The starting design is a nanobody of 124 residues that sits against a helical surface of its target, a DUF7674 domain-containing protein from Planctomycetia. All structures and binding outcomes described here come from computation, not measurement.

Target sequence: MSAGREEFLSRLAANFPDVVAGFGPYSAGLLHCEVGDFRQATERAMDNGRLWEAERHFRLVAELLAVAGPELRNALEISYLEDLALGEFTPRGTEPCGSGCHGN

Starting nanobody sequence: QVQLVESGGGLVQAGGSLRLSCAASRRSFRFFIMAWFRQAPGKEREFVAKISRNGGSTTYGDSVKGRFTISRDNAEYLVYLQMDSLKPEDTAVYYCAAGLMDFGPGDLEKINYWGQGTQVTVSS

Modelled complex:
């Protein structure tokens, strides 16, 4: 059985409840926005020098990619990996979705 | 979608050299640990070489150590396999592989992306 939005949120809440608590006010139910909020949490960890925390985030993404169905895989590739910045400005900014989500 | 495309395969005489390239389609390449695997007819897929995200650490299969060199160019989204002192037993389809987290030689299930493969044939 392939993993989707529910598995992503369940594992995120179990491993990184502070990340889920920090989701933007309009992200709920919008997978790309939720994944984008997770990416931003990873970026904040890197910016603050918490590389062990960022590695834990990467581990979850890698585990999810191994079992992801098409919808989750696309969200992880586009809204997490494609836009992920290591302290650099990375404008993906032609999409109006807040916090950099792609909004499919 | 992340895609990996190998090139540079071909026919070469024993003792010769060949350089394989793998191009990634996305800039997310810089976050992947990259590897080469190979598969000869009738055999299981075999680990060849692995390189860390920043290129600072490399690992080789015992059968190729000292003859093959893996390297990467993160600016151009390329990984290379330089193959020297080639032997007929190096004949195989060579696959580029990417994992977001580290993996060992037998951890095929941890690979997130595979290329389509490029044929290398070493004649005696």
């Amino acid at each position: 059985m392939s993993a989707g939005r529910e598995e992503f949120l369940s594992r995120l809440a179990a491993n990184f409840p502070d990340v889920v608590a920090g989701f933007g006010p309009y992200s709920a139910g919008l997978l790309h926005c939720e994944v984008g909020d997770f990416r931003q949490a990873t970026e904040r960890a890197m910016d603050n020098g918490r590389l062990w925390e960022a590695e834990r985030h990467f581990r979850l993404v890698a585990e999810l990619l191994a079992v992801a169905g098409p919808e989750l895989r696309n969200a992880l590739e586009i809204s997490y990996l494609e836009d992920l910045a290591l302290g650099e400005f990375t404008p993906r900014g032609t999409e109006p979705c807040g916090s950099g989500c792609h909004g499919n | 979608q992340v895609q990996l495309v190998e090139s540079g395969g071909g026919l070469v005489q024993a003792g010769g050299s060949l350089r394989l390239s793998c191009a990634a389609s996305r800039r997310s390449f810089r976050f992947f640990i990259m590897a080469w695997f190979r598969q000869a007819p009738g055999k299981e897929r075999e680990f060849v070489a692995k390189i860390s995200r920043n290129g600072g650490s490399t690992t080789y299969g015992d059968s190729v150590k000292g003859r093959f060199t893996i390297s990467r160019d993160n600016a151009e989204y390329l990984v290379y396999l330089q193959m020297d002192s080639l032997k007929p037993e190096d004949t195989a389809v060579y696959y580029c592989a990417a994992g977001l987290m580290d993996f060992g030689p037998g951890d095929l299930e941890k690979i997130n992306y595979w290329g389509q493969g490029t044929q290398v044939t070493v004649s005696s």

Residues are numbered sequentially along each chain, not by an antibody scheme. Two of the binder's loops, CDR1 and CDR3, make most of the contacts. In CDR1, Arg26 and Arg27 engage target Glu82, Ser28 rests on target Leu81, Arg30 reaches the backbone of target Leu84, and Phe31 lies among nonpolar side chains. In CDR3, Leu100 and Met101 cover the surface around target Phe58 and Ala62, while Asn112 and Tyr113 form hydrogen bonds. Binder Val2, in the framework, touches target Glu77. Each trial mutates the best design so far, called the incumbent, and is judged against it.

Trial 1 makes p.Gly99Leu in CDR3, where the glycine has no lasting contact with the target. The model suggests that this mutation leaves affinity lower than before, so the starting design stays. The variant cannot be placed reliably on the target, and contacts do not explain the loss. Glycine may allow a backbone shape that positions the neighboring Leu100.

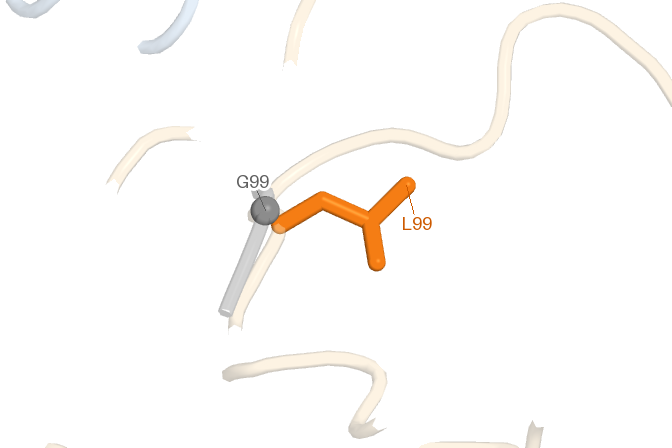
The site of p.Gly99Leu, with the old residue in gray and the new one in orange; target residues, blue in these close-ups, are here too distant to be drawn. Dashes in these pictures mark polar contacts in a single prediction; the text goes by what most predictions agree on, which may be fewer bonds.

Trial 2 tests p.Ser28Lys, replacing the small CDR1 side chain that rests on target Leu81. The predicted effect on this binder is a sharp fall in affinity, and the mutation is dropped. No dependable binding arrangement emerges. One plausible reason is that lysine brings a charge up to a nonpolar surface, where it would give up water without compensation.

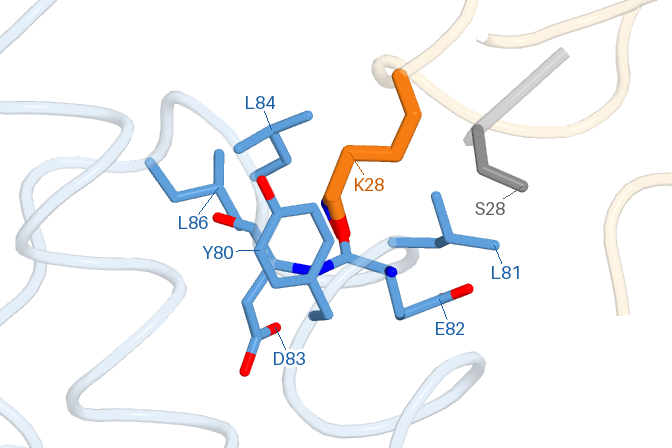
Binder p.Ser28Lys near target Leu81, Glu82 and Leu84.

Trial 3 combines p.Ser28Thr, p.Arg30Trp, p.Leu100Val and p.Tyr113Gly. In the incumbent, Ser28 touches target Leu81, and Arg30 bonds to the backbone of target Leu84. Leu100 nestles among target Phe58, Val61, Ala62 and Leu81, and Tyr113 hydrogen-bonds to target Glu77. The takeaway for this set is that predicted binding deteriorates greatly, and none of it is kept. The modelled complex is uncertain, and with both loops altered, no single mutation can be blamed.

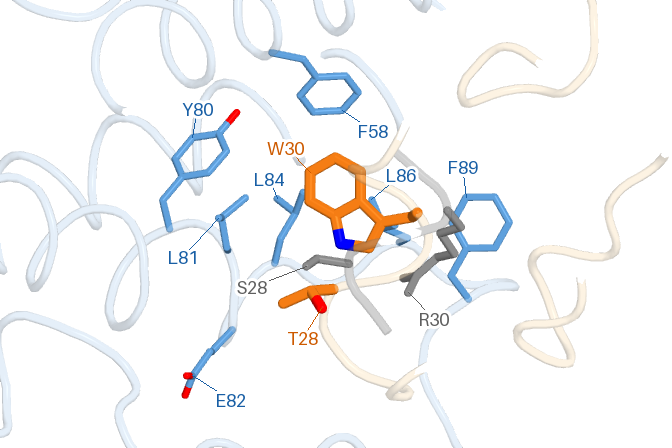
Binder p.Arg30Trp and p.Ser28Thr, with target residues including Phe58, Leu81, Leu84 and Phe89.

Trial 4 makes p.Tyr113Ile. The binder's tyrosine both lies against target Glu77 and forms a hydrogen bond with it. The model suggests that the mutation leaves affinity far lower, and the incumbent stands. The variant has no trustworthy position on the target. Isoleucine offers neither a hydroxyl nor a flat ring, so it probably cannot reproduce either interaction.

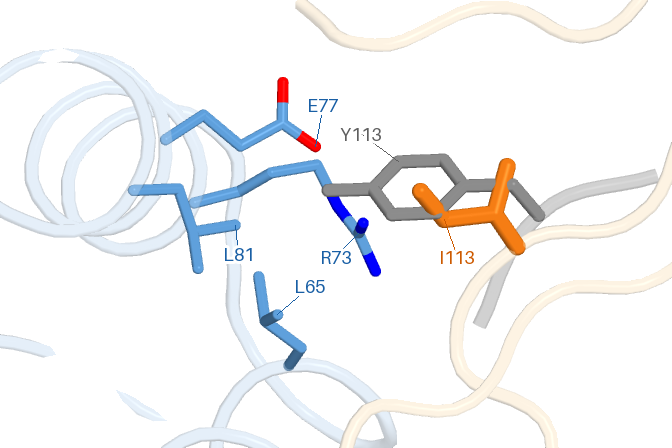
Binder p.Tyr113Ile among target Leu65, Arg73, Glu77 and Leu81.

Trial 5 brings together p.Arg26Asp, p.Leu100Tyr, p.Glu109Arg and p.Tyr113Arg. Binder Arg26 forms a salt bridge with target Glu82, Leu100 occupies the nonpolar patch by target Phe58, and Tyr113 bonds to target Glu77. Binder Glu109 has no steady partner on the target. Together the mutations lower computed affinity steeply, and they are discarded. No reliable complex results. Aspartate could repel Glu82 and tyrosine could crowd the patch, but this trial cannot separate the effects.

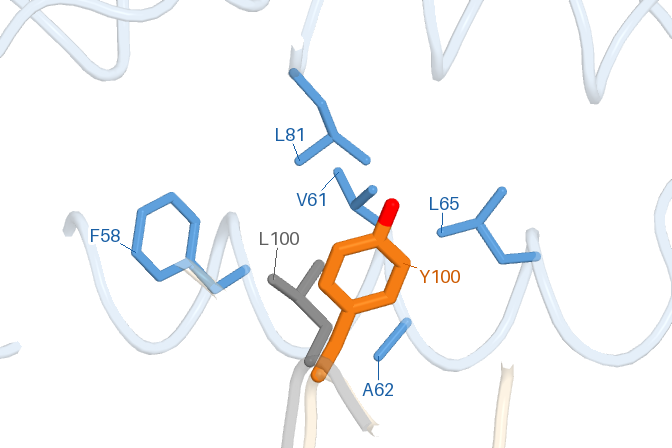
Binder p.Leu100Tyr, with the variant overlaid on the earlier design's pose, beside target Phe58, Val61, Ala62 and Leu81.

Trial 6 tests p.Tyr113Phe, which keeps the ring lying against target Glu77 and removes the hydroxyl. The lesson here is that modelled binding deteriorates, so tyrosine stays. The new contacts cannot be read with confidence. Because the two side chains differ by only an oxygen atom, the likely cause is loss of the hydrogen bond to the glutamate.

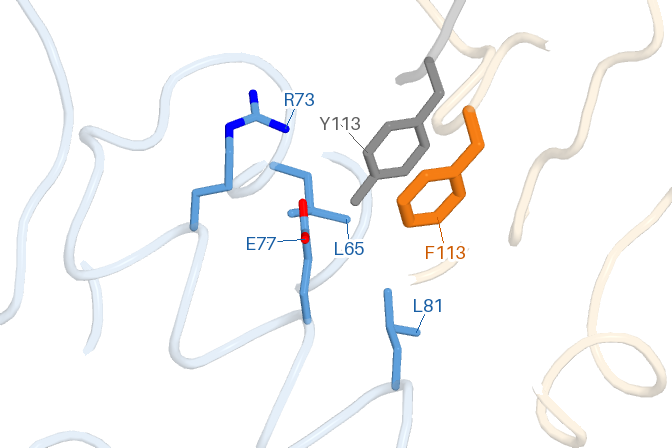
Binder p.Tyr113Phe with target Leu65, Arg73, Glu77 and Leu81.

Trial 7 combines p.Arg30Lys, p.Phe31Leu, p.Glu109Asp and p.Asn112Asp. Binder Arg30 and Asn112 bond to the backbone of target Leu84 and Ala62, respectively. Phe31 contacts target Phe58, Leu84 and Leu86, while Glu109 has no stable target contact. The model suggests that this set leaves affinity higher than before, and all four mutations pass into the new incumbent.

Lys30 now lies against target Ala85 and bonds to its backbone, and Leu31 settles on target Leu81, Leu84 and Ala85. Asp109 remains unengaged, and Asp112 only grazes target Ala62. Elsewhere in the binder, Arg27 gains contact with target Ala85 and Arg53 with target Phe58, while Met101 loses its contact with Ala62. The pattern suggests that CDR1 has found a better seat, although no one mutation can take the credit.

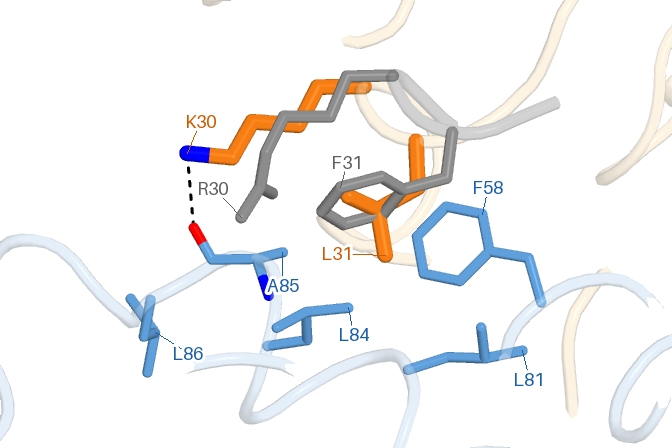
Binder p.Phe31Leu and p.Arg30Lys with target Phe58, Leu81, Leu84, Ala85 and Leu86.

Trial 8 makes p.Leu100Tyr alone, at the CDR3 leucine that meets target Phe58, Val61, Ala62 and Leu81. Its predicted effect is a large drop in affinity, and leucine is retained. The variant finds no convincing placement. The patch seems to fit leucine closely, and a longer, rigid ring with a polar tip probably suits neither its shape nor its chemistry.

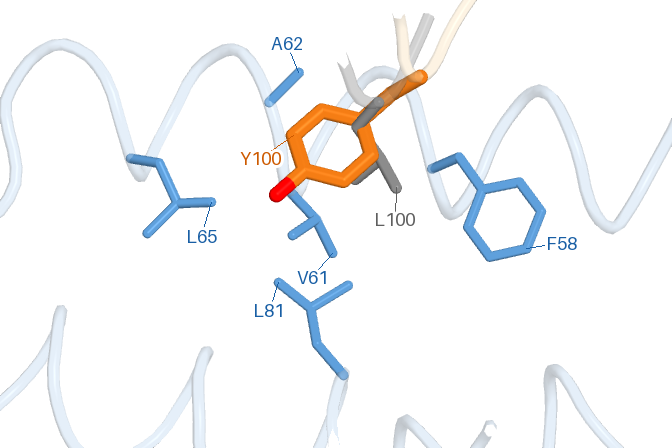
Binder p.Leu100Tyr facing target Phe58, Val61, Ala62, Leu65 and Leu81.

Trial 9 tests p.Arg27Lys. This CDR1 arginine holds target Glu82 through both a salt bridge and a backbone hydrogen bond, and it lies along target Glu82, Ala85 and Leu86. The upshot is that predicted binding weakens, so the incumbent is unchanged. Lys27 keeps only the contact with Leu86. Positive charge alone appears insufficient: arginine's broad guanidinium group can donate hydrogen bonds to well-separated acceptors, which lysine's single amino group does less readily.

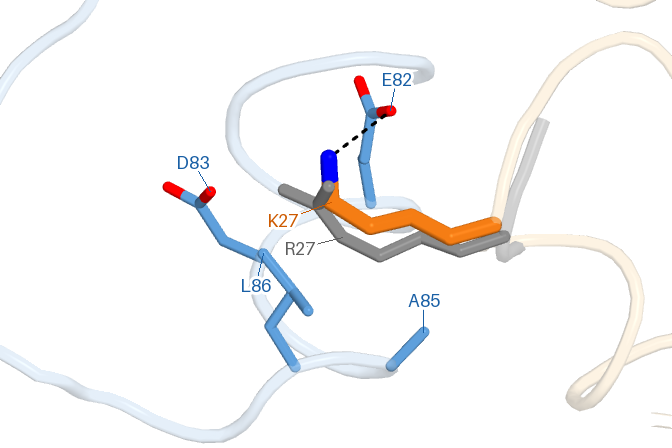
Binder p.Arg27Lys beside target Glu82, Asp83, Ala85 and Leu86.

Trial 10 makes p.Arg53Asn in CDR2, where the arginine leans on target Phe58. The model suggests that affinity ends up lower, and arginine stays. Asn53 makes no persistent contact with the target. It is probably too short to reach the ring, and it lacks the positive charge that can draw arginine toward an aromatic face.

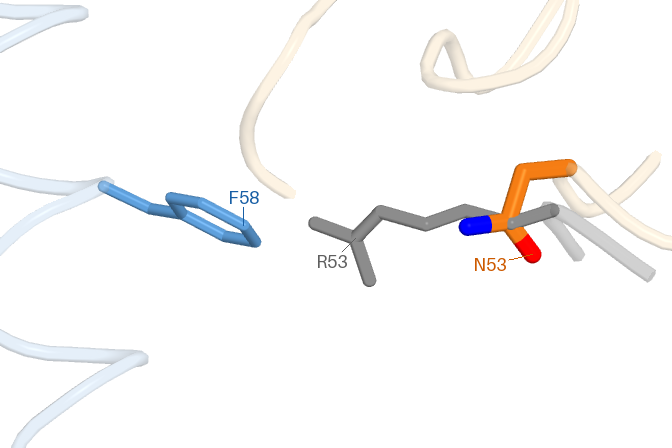
Binder p.Arg53Asn and target Phe58.

Trial 11 groups p.Arg26Gly, p.Ser28Asp, p.Leu31Phe and p.Leu100Glu. Binder Arg26 pairs with target Glu82, while Ser28, Leu31 and Leu100 all meet the nonpolar surface around target Leu81. These mutations cut expected affinity severely, and none is carried forward. The structure of the complex is left unresolved. Placing two carboxylates by a nonpolar patch and removing a salt bridge could each be costly, but their shares are unknown.

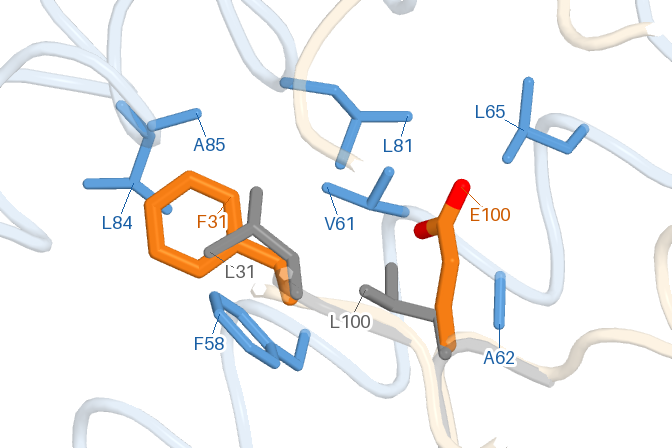
Binder p.Leu100Glu and p.Leu31Phe, superimposed on the earlier design's pose, with target residues including Phe58, Ala62, Leu81 and Leu84.

Trial 12 tests p.Lys30Val, at the lysine that touches target Ala85 and bonds to its backbone. The takeaway is that computed binding deteriorates badly, and lysine is kept. No reliable contacts can be assigned. This position may need a long, flexible side chain with a polar end, or valine's branching next to the backbone may disturb the shape of CDR1.

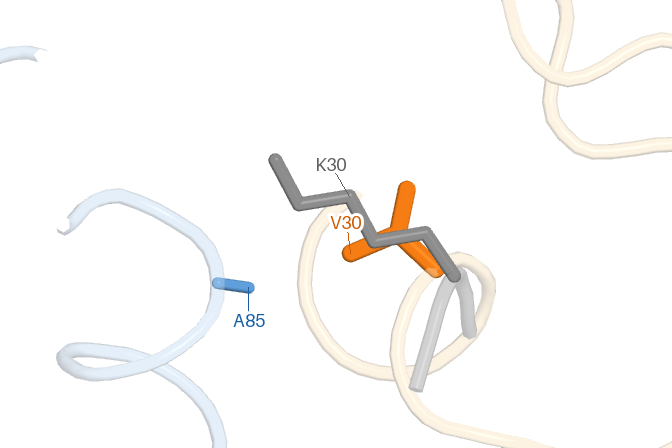
Binder p.Lys30Val, laid onto the earlier design's pose, next to target Ala85.

Trial 13 makes p.Ser28Gln, again at the serine resting on target Leu81. The model suggests that this leaves affinity much lower, so the incumbent holds. The variant's position on the target is uncertain. Glutamine is neutral but, like lysine, has a strongly polar tip, which may find no hydrogen-bond partner against the leucine.

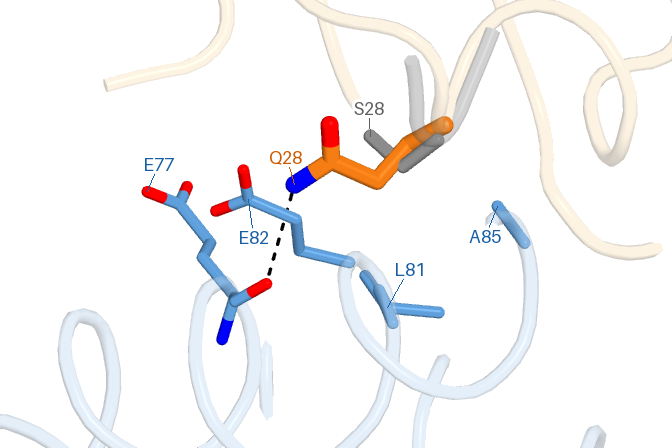
Binder p.Ser28Gln among target Glu77, Leu81, Glu82 and Ala85.

Trial 14 tests p.Asp112Asn, restoring the starting residue where the binder's aspartate only brushes target Ala62. This mutation raises predicted affinity and enters the incumbent. Asn112 regains the hydrogen bond to the Ala62 backbone, although binder Arg26 loses its salt bridge with target Glu82. The likely reason for the gain is that an amide can donate a hydrogen bond to a backbone carbonyl, whereas a carboxylate cannot. The set in trial 7 therefore seems to succeed despite its mutation at this position.

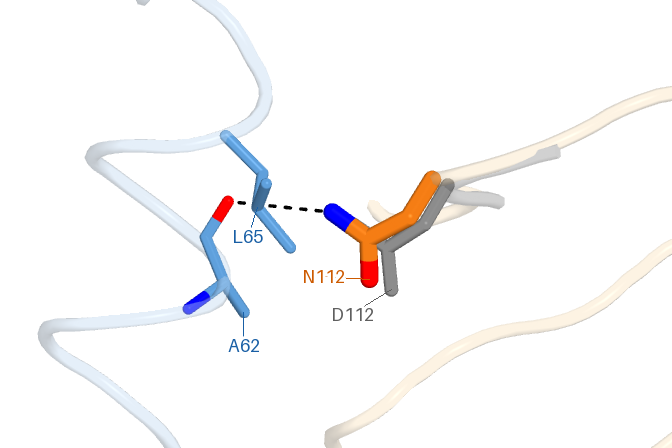
Binder p.Asp112Asn beside target Ala62 and Leu65.

Trial 15 makes p.Lys30Arg, another return to a starting residue, at the lysine bonded to the backbone of target Ala85. The result is that modelled binding holds roughly steady, and the incumbent keeps lysine. Arg30 forms a salt bridge with target Glu88 in place of the Ala85 contacts, and binder Phe32 comes to rest on target Leu81. One interaction apparently offsets another, so either long, basic residue serves.

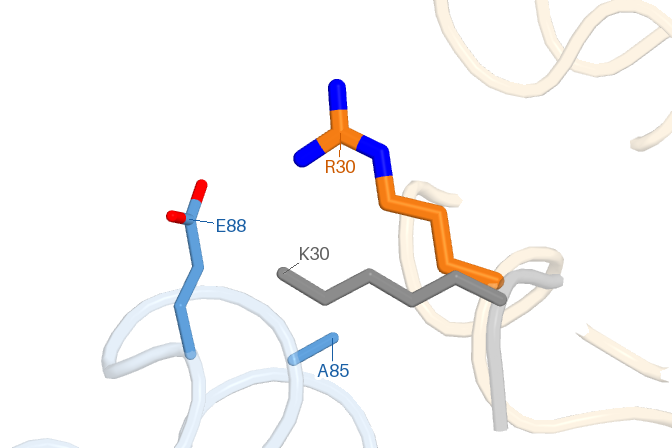
Binder p.Lys30Arg with target Ala85 and Glu88.

Trial 16 tests p.Ser28Ile, placing a nonpolar side chain where serine meets target Leu81. The model suggests that affinity falls far below the incumbent's, and the mutation is set aside. No credible bound arrangement is found. Nonpolar character alone is evidently not enough, perhaps because isoleucine branches at its first side-chain carbon and crowds the space near the loop backbone.

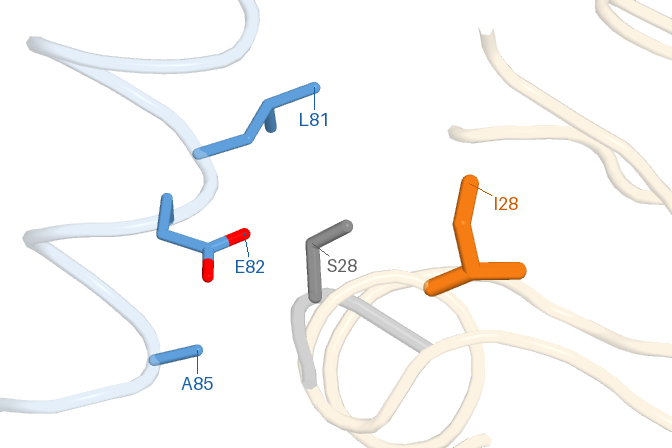
Binder p.Ser28Ile, overlaid on the earlier design's pose, near target Leu81, Glu82 and Ala85.

Trial 17 combines p.Arg26Gly, p.Leu31Ile, p.Phe32Tyr and p.Leu100Ile. In the incumbent, Arg26 and Phe32 make only glancing contact with target Glu82 and Leu81, respectively. Leu31 covers target Leu81, Leu84 and Ala85, and Leu100 sits in the patch by target Phe58. The set lowers computed affinity drastically and is not kept. The complex cannot be modelled with confidence. Isoleucine matches leucine in size but not shape, which could matter, though the other two mutations may equally be responsible.

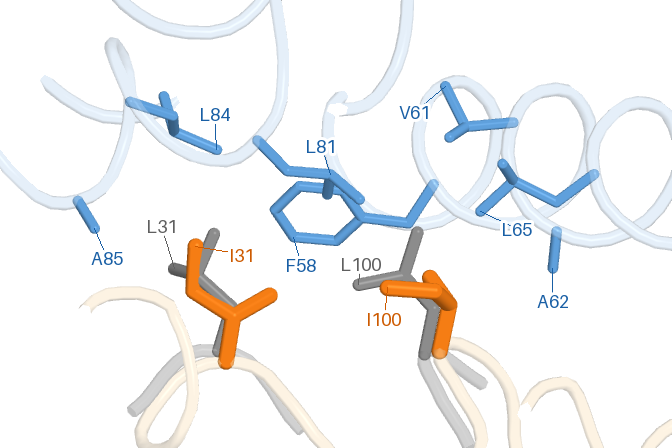
Binder p.Leu100Ile and p.Leu31Ile, with target residues including Phe58, Val61, Leu81 and Leu84.

Trial 18 applies p.Tyr113Phe to the present incumbent, whose tyrosine still lies against target Glu77 and bonds to it. The takeaway this time is that predicted binding deteriorates greatly, and tyrosine remains. Phe113 merely skims target Leu65, Arg73 and Glu77, and binder Leu100 loses contact with target Phe58. In agreement with trial 6, the hydroxyl seems important, and it may help hold the rest of CDR3 in place.

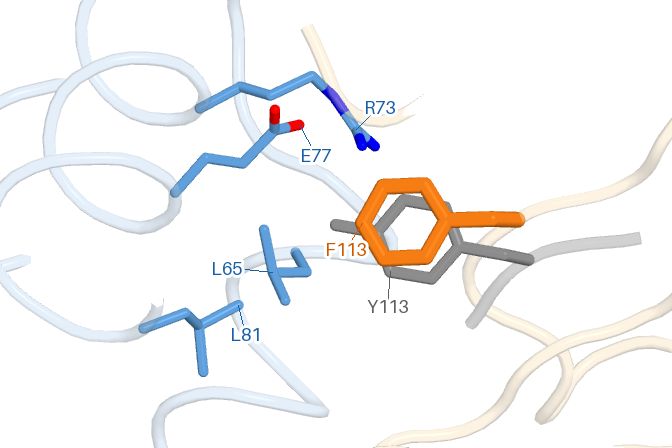
Binder p.Tyr113Phe alongside target Leu65, Arg73, Glu77 and Leu81.

Trial 19 makes p.Ser28Met, at the serine whose contact is target Leu81. The model suggests that this mutation leaves affinity higher than before, and the variant becomes the incumbent. Met28 stretches across target Glu77, Leu81 and Glu82. Binder Arg26 recovers its salt bridge with Glu82, and Phe32 settles on Leu81. In exchange, binder Val2 and Lys30 lose their hydrogen bonds to target Glu77 and Ala85, and Arg27 lies less closely against Glu82.

Methionine is nonpolar, flexible and unbranched. It can probably follow the leucine and the carbon stems of the two glutamates without the polar tip of lysine or glutamine, or the bulk that isoleucine carries near the backbone.

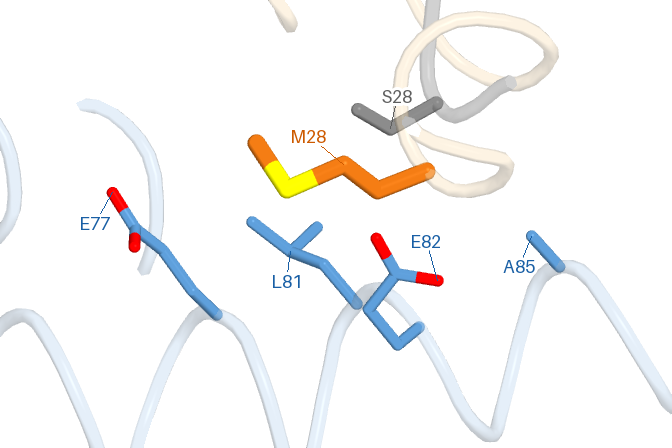
Binder p.Ser28Met among target Glu77, Leu81, Glu82 and Ala85.

This incumbent is the best design overall. It differs from the start by p.Ser28Met, p.Arg30Lys, p.Phe31Leu and p.Glu109Asp, is predicted to bind far better, and has a confidently modelled interface.

Final nanobody sequence: QVQLVESGGGLVQAGGSLRLSCAASRRMFKLFIMAWFRQAPGKEREFVAKISRNGGSTTYGDSVKGRFTISRDNAEYLVYLQMDSLKPEDTAVYYCAAGLMDFGPGDLDKINYWGQGTQVTVSS

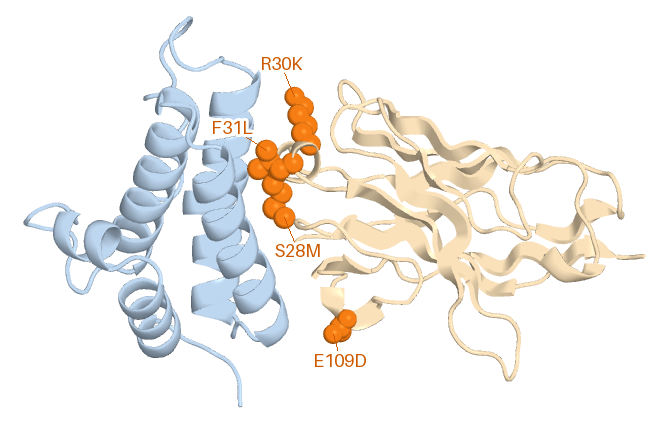
The whole final complex, with the target in pale blue, the binder in pale orange and the side chains that differ from the start as orange spheres.

Against this target, the predictions favor a binder that covers the nonpolar surface around target Phe58, Leu81 and Leu84 with well-fitted hydrophobic side chains. Binder Met28, Leu31, Phe32 and Leu100 converge on Leu81, with Met101 alongside on Phe58. Single mutations support methionine at position 28 and leucine over tyrosine at 100, whereas the evidence for Leu31 comes only from combinations.

Around this core, the predictions favor specific polar partners on the binder: Arg27, accompanied by Arg26, for target Glu82, the Asn112 amide for the backbone of target Ala62, and the Tyr113 hydroxyl for target Glu77. Binder position 30 accepts lysine or arginine, and Gly99 and Arg53 fare better than the replacements tried, although none of these three is among the final design's main contacts. The predictions disfavor long polar or branched side chains at 28, valine at 30 and a bulky polar ring at 100. They also disfavor close substitutes that alter hydrogen bonding: lysine at 27, aspartate at 112 and phenylalanine at 113.